Interviewer: The target is a colicin D immunity protein domain-containing protein from Paenibacillus.

Target sequence: MIEIITKVETLFEAAILASNKADAKPFLSEIRSLEVSLNLTPYLRIVFNEFLAYAENASGQVKEKEHWKAAAEQSLYKLTSGLR

Starting nanobody: EVQLVESGGGLVQPGGSLTLSCAASGSTSSILNMAWYRQAPGKKRELVAGIFRDGDTIYMDSVKGRFTISRDNAKNSVYLQMNSLRAEDTAVYYCAATTYIGGIRSKYWGQGTLVTVSS

Modelled complex:
């Protein structure tokens, strides 16, 4: 569980650092593929989907990058707290 | 509780190769992943490549196909093979490790090793 969460966090960092949305997509797709390994409750699945949407919004060269990055980080914190 | 020591940096011509090494000591069984970062002058320190406990790897697009991260668990060491080096790869390269002990995750950094790619 903690190993998968740590992988998600590293992939999120990579997605944010990617130069454009196309380059971020493989990292976000890998995060999506890890969902089955997290065994999410219905609530945490909603949080996971929010996280990915915000992470995609934050990826690439976007005007409100810090807003979307902060939103993604908040959703990720809710996710990791709920898995404890 | 983890110490990281990088080595292998140096001056190399464009198109050349270098291998960076990162030796971990201390509470190494607590390491969840290791990664290489780099910091070019005037820029933020940024992820280059990572390797997870399960052996899975990631690479940023700027280095994919040219750099390879690998691990030797017996030596508690991680390597970065850098091929087809370009001037834009010039940076101080840092090793990082993320640990998990007693419910707490921590991140540790090495001192950095300078890679200069110049004619």
């Amino acid at each position: 569980m903690i190993e998968i969460i740590t992988k998600v966090e590293t992939l999120f960092e990579a997605a944010i650092l990617a130069s454009n949305k196309a380059d971020a997509k493989p990292f976000l797709s890998e995060i999506r593929s890890l969902e089955v390994s997290l065994n999410l409750t219905p609530y945490l699945r909603i949080v996971f989907n929010e996280f990915l949407a915000y992470a995609e919004n934050a990826s690439g060269q976007v005007k409100e990058k810090e807003h979307w990055k902060a939103a993604a980080e908040q959703s990720l914190y809710k996710l990791t707290s709920g898995l404890r | 509780e983890v110490q990281l020591v990088e080595s292998g940096g140096g001056l190399v011509q464009p198109g050349g190769s270098l291998t960076l090494s990162c030796a971990a000591s201390g509470s190494t069984s607590s390491i969840l992943n290791m990664a290489w970062y780099r910091q070019a002058p005037g820029k933020k320190r940024e992820l280059v490549a990572g390797i997870f406990r399960d052996g899975d790897t990631i690479y940023m697009d700027s280095v994919k196909g040219r750099f390879t991260i690998s691990r030797d668990n017996a030596k508690n060491s991680v390597y970065l093979q850098m091929n087809s080096l370009r001037a834009e790869d010039t940076a101080v390269y840092y090793c990082a490790a993320t640990t998990y002990i007693g419910g707490i995750r921590s991140k540790y950094w090495g001192q950095g090793t300078l890679v200069t790619v110049s004619s």

Designer: Every structure and outcome here comes from computational prediction, not from an assay.

Interviewer: The binder's D56, in CDR2, forms a salt bridge with target K7 near target E30. Is predicted binding better after D56→E, or not?

Designer: Not better; about unchanged, so the parent stays. Glutamate keeps both the bridge and the nearby like charge, suggesting its extra length matters little.

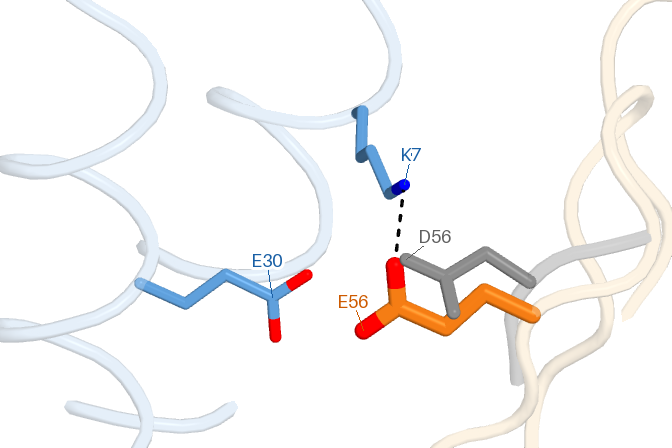
D56→E beside target K7 and E30, with the old side chain gray, the new one orange and target residues blue. The close-ups each come from a single predicted structure, whose polar contacts are dashed; a bond that most other predictions lack is treated as absent in the text.

Interviewer: In CDR3, Y100 rests against target I2, while S106 has no lasting contact. Choose one label for Y100→R + S106→E: beneficial, detrimental, or neutral.

Designer: Beneficial, as predicted, and this becomes the parent. R100 retains target I2 and pairs with target E9, while E106 stays unengaged. Binder K107 also gains a bridge to target E13. The added charge pairing may help, though neither substitution is isolated.

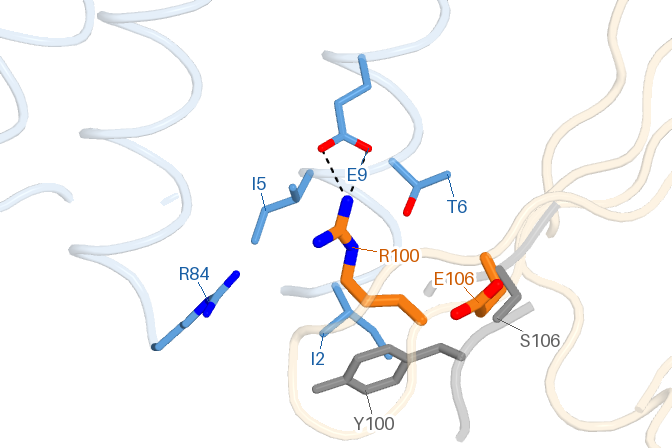
Y100→R + S106→E with target I2, T6 and E9.

Interviewer: Binder R105 and K107 bridge to target E9 and E13, respectively. Does R105→Y + K107→R outperform the parent?

Designer: No, it is predicted to underperform badly, with no reliable placement on the target. Losing the charge facing E9 is a plausible cause.

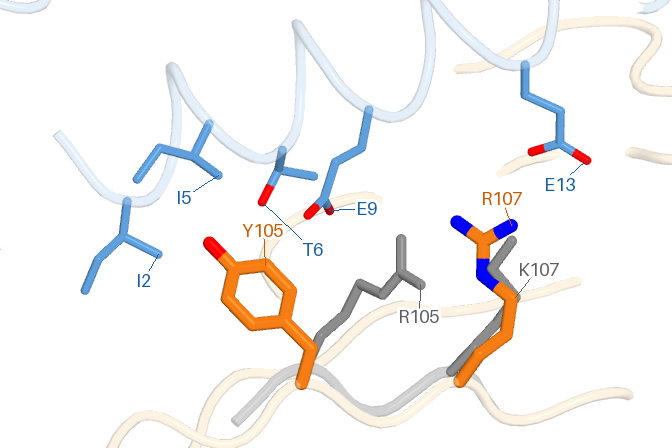
R105→Y + K107→R with target T6, E9 and E13.

Interviewer: Binder T98 touches target T6, G103 grazes target R84, and I104 has no stable partner. Does T98→L + G103→D + I104→R leave binding better or worse?

Designer: Far worse in the prediction. L98 only brushes target T6 and E9, and neither new charge finds a partner. Greater bulk or the loss of glycine's flexibility might disturb CDR3.

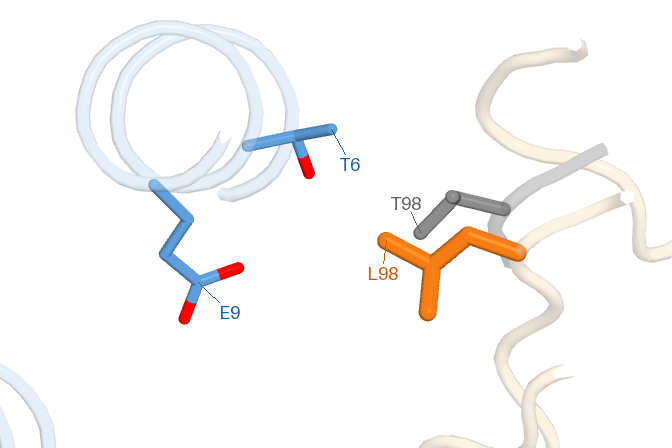
T98→L with target T6 and E9.

Interviewer: In CDR1, N33 hydrogen-bonds to target T10. Is predicted binding better after N33→L, or not?

Designer: Better, yes, and it carries forward. Leucine nestles against T10, and binder F52 gains contact with target T6. Threonine has a methyl group as well as a hydroxyl, so nonpolar packing may more than repay the lost bond.

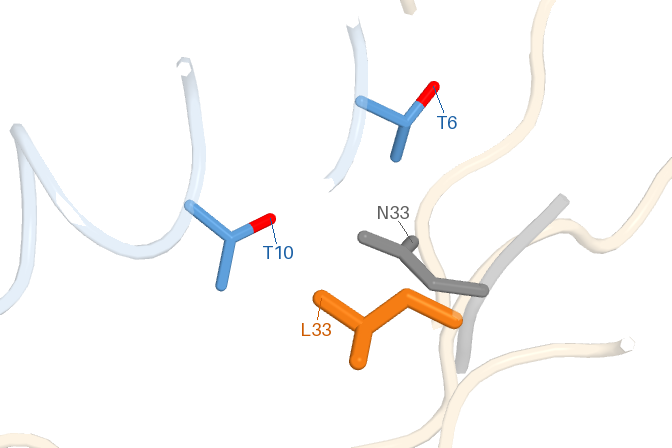
N33→L with target T6 and T10.

Interviewer: Binder T98 now lacks a steady contact, and K107 still pairs with target E13. Is T98→L + K107→R beneficial, detrimental, or neutral?

Designer: Detrimental, by prediction. R107 keeps the bridge, L98 skims target T6 and T10, and binder Y37 loses its packing against E13. The larger side chains may unsettle their neighbors.

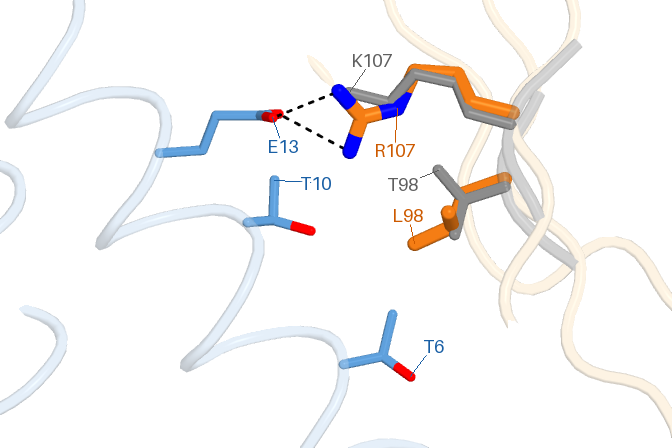
T98→L + K107→R with target T6, T10 and E13.

Interviewer: In CDR2, F52 lies across target T6, K7 and T10. Would you say F52→E outperforms the parent?

Designer: No, it is predicted to fall far short, and no trustworthy complex emerges. Glutamate probably cannot replace the ring's broad packing surface, and burying a charge is costly.

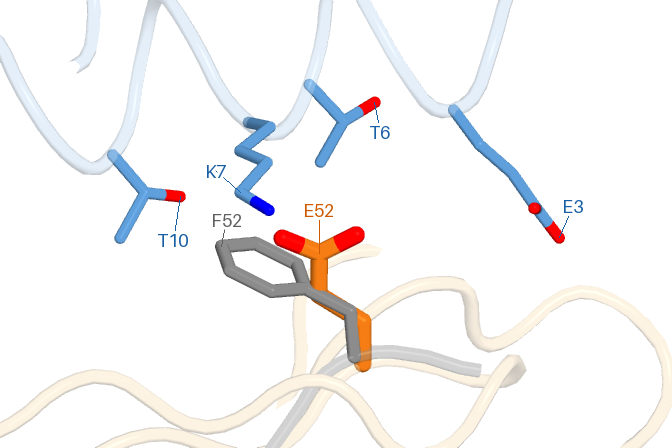
F52→E with target E3, T6, K7 and T10.

Interviewer: This step changes that same ring, the binder's noncontacting T28, and R100, which meets target I2 and E9. Does T28→I + F52→Y + R100→Y leave binding better or worse?

Designer: Better, as modelled, giving a new parent. Y52 covers the same target residues, I28 makes no steady contact, and the restored Y100 keeps I2 without the E9 bridge. Binder I58 gains target T10, while K107 loses target E13. Improved packing may outweigh the lost bridges, but no single substitution can take the credit.

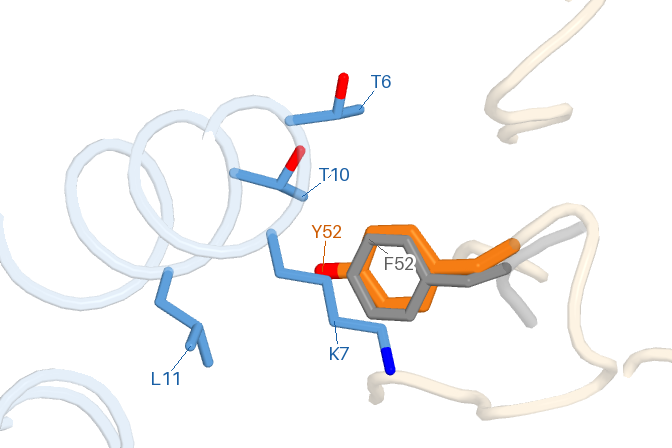
F52→Y with target T6, K7, T10 and L11.

Interviewer: Binder L32 touches target I2 and T6, L33 touches target T10, and I101 has no regular contact. Is predicted binding better after L32→N + L33→V + I101→L?

Designer: No, it's much worse. N32 hardly reaches I2 and T6, V33 shifts to T6, and L101 remains unengaged. Binder R53 also loses its bridge to target E3. A polar residue and a shorter one probably loosen CDR1's fit.

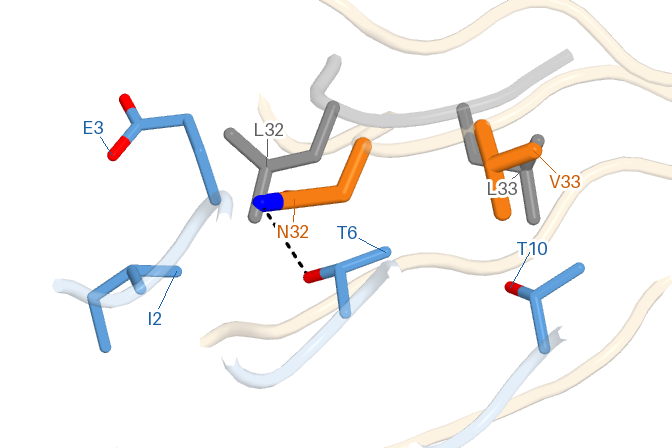
L32→N + L33→V with target I2, E3, T6 and T10.

Interviewer: Binder D54 bridges to target K7 near E3, and I58 sits against target T10, L11 and F27. Which label fits D54→R + I58→W: beneficial, detrimental, or neutral?

Designer: Strongly detrimental in the prediction, with no dependable binding arrangement. Arginine may repel K7, and tryptophan may be too large; their effects can't be separated.

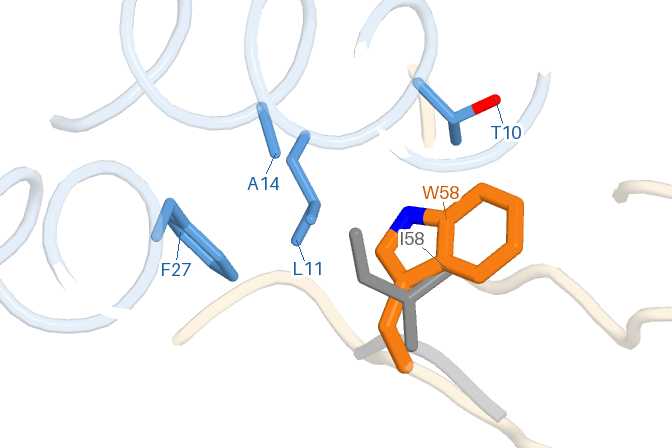
I58→W, overlaid on the parent's pose, with target T10, L11, A14 and F27.

Interviewer: Binder L32 and Y52 together cover target I2, T6, K7 and T10, while R105 pairs with target E9. Does L32→S + Y52→D + R105→L outperform the parent?

Designer: It is predicted to underperform by a wide margin, and its position is uncertain. Removing two packing side chains and a salt bridge likely costs too much at once.

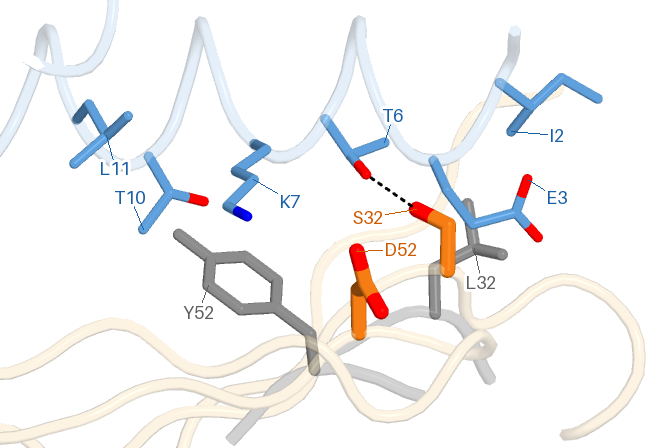
L32→S + Y52→D with target I2, T6, K7 and T10.

Interviewer: Back to binder D54, facing target K7, and I58, against target T10, L11 and F27. Tell me whether D54→Y + I58→L leaves binding better or worse.

Designer: Far worse, as computed, without a convincing placement. Leucine is the milder change, so I suspect the lost aspartate, although this pair doesn't prove it.

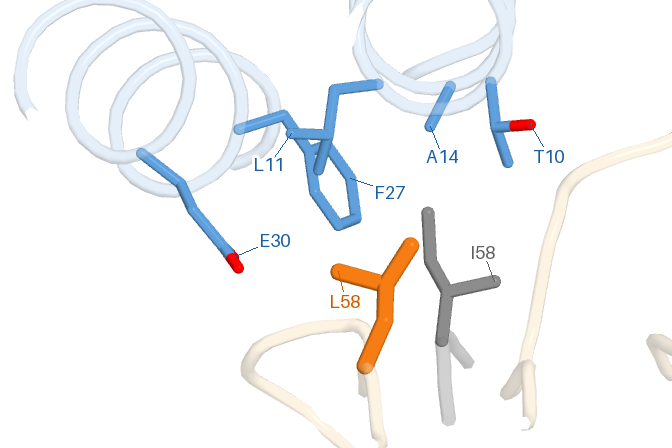
I58→L with target T10, L11, A14 and F27.

Interviewer: Binder D56 still pairs with target K7 close to target E30. Is predicted binding better after D56→Y, or not?

Designer: Not. It's far worse. Tyrosine lies against both residues but cannot form the salt bridge. Attraction to K7 apparently matters more than relieving repulsion from E30.

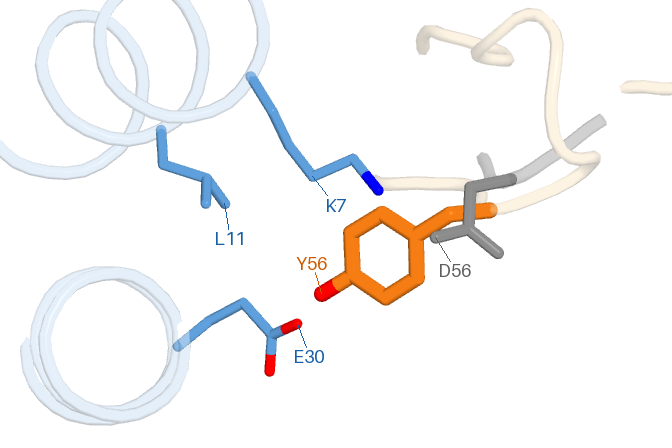
D56→Y with target K7, L11 and E30.

Interviewer: Binder L32 contacts target I2 and T6, and R105 bridges to target E9. Choose a label for L32→N + R105→N: beneficial, detrimental, or neutral.

Designer: Heavily detrimental, by prediction. N32 keeps only T6, and N105 offers E9 a hydrogen bond in place of the bridge. Lost nonpolar contact and lost charge could both contribute.

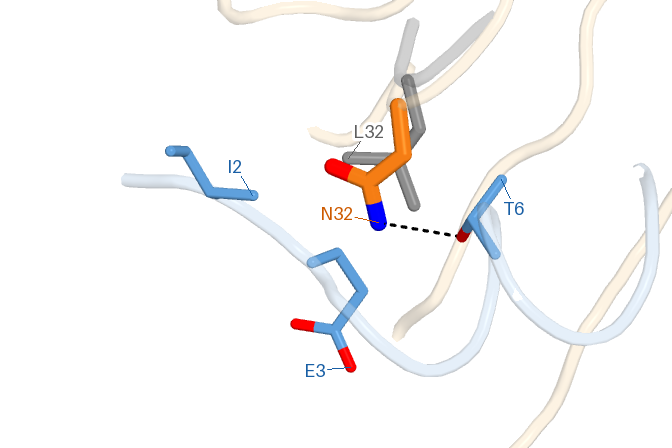
L32→N with target I2, E3 and T6.

Interviewer: Take binder D56 again, with its bridge to target K7. Does D56→M outperform the parent?

Designer: No, it is expected to underperform. Methionine touches target K7 and E30, but flexible packing seems a poor replacement for a negative charge.

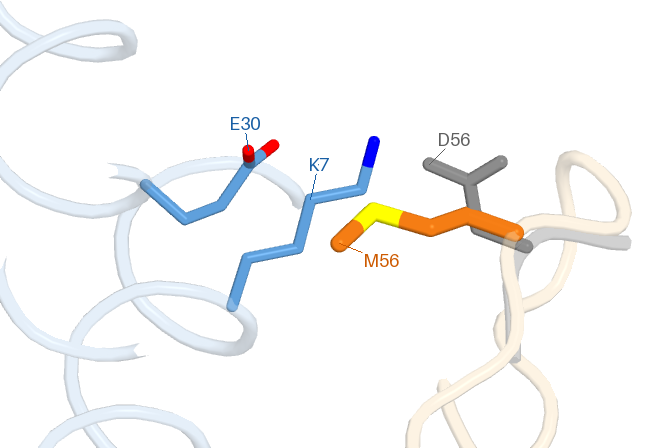
D56→M with target K7 and E30.

Interviewer: Binder D54 also pairs with target K7, near target E3. Does D54→P leave binding better or worse?

Designer: Much worse in the prediction, with no well-defined complex. Proline removes the charge and restricts the backbone, and either might disrupt CDR2's hold.

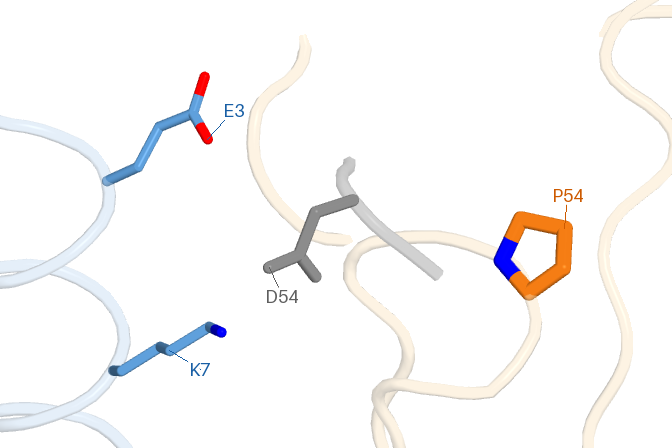
D54→P, overlaid on the parent's pose, with target E3 and K7.

Interviewer: Which design comes out best overall?

Designer: The current parent, predicted to bind far better than the start. It carries T28→I + N33→L + F52→Y + S106→E, with position 100 back to tyrosine. Numbering runs sequentially along each chain, not by an antibody scheme.

Final nanobody: EVQLVESGGGLVQPGGSLTLSCAASGSISSILLMAWYRQAPGKKRELVAGIYRDGDTIYMDSVKGRFTISRDNAKNSVYLQMNSLRAEDTAVYYCAATTYIGGIREKYWGQGTLVTVSS

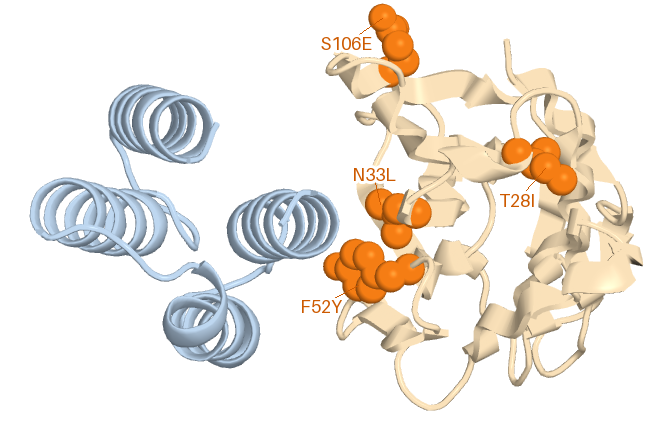
The final complex, with the target pale blue, the binder pale orange and side chains that differ from the start as orange spheres.

Interviewer: What does this target want from a binder?

Designer: The predictions favor nonpolar and aromatic packing along the helical surface formed by target I2, T6, K7 and T10. On the binder, that means leucines at 32 and 33 and an aromatic ring at 52, while either tyrosine or arginine at 100 can cover I2. Binder I58 and framework residues L47 and M60 extend the packing to target L11, A14, L17 and F27, and Y37 hydrogen-bonds to target E13, though none of these is varied alone.

They also favor complementary charges: aspartate at binder 54 and either acid at 56 for target K7, and arginine at 105 for target E9. The evidence for 32 and 105 comes only from combined substitutions. Avoid stripping the acids that face K7, placing an acid at 52, or making 32 small and polar, and be wary of leucine at 98, which appears only in variants predicted to bind worse.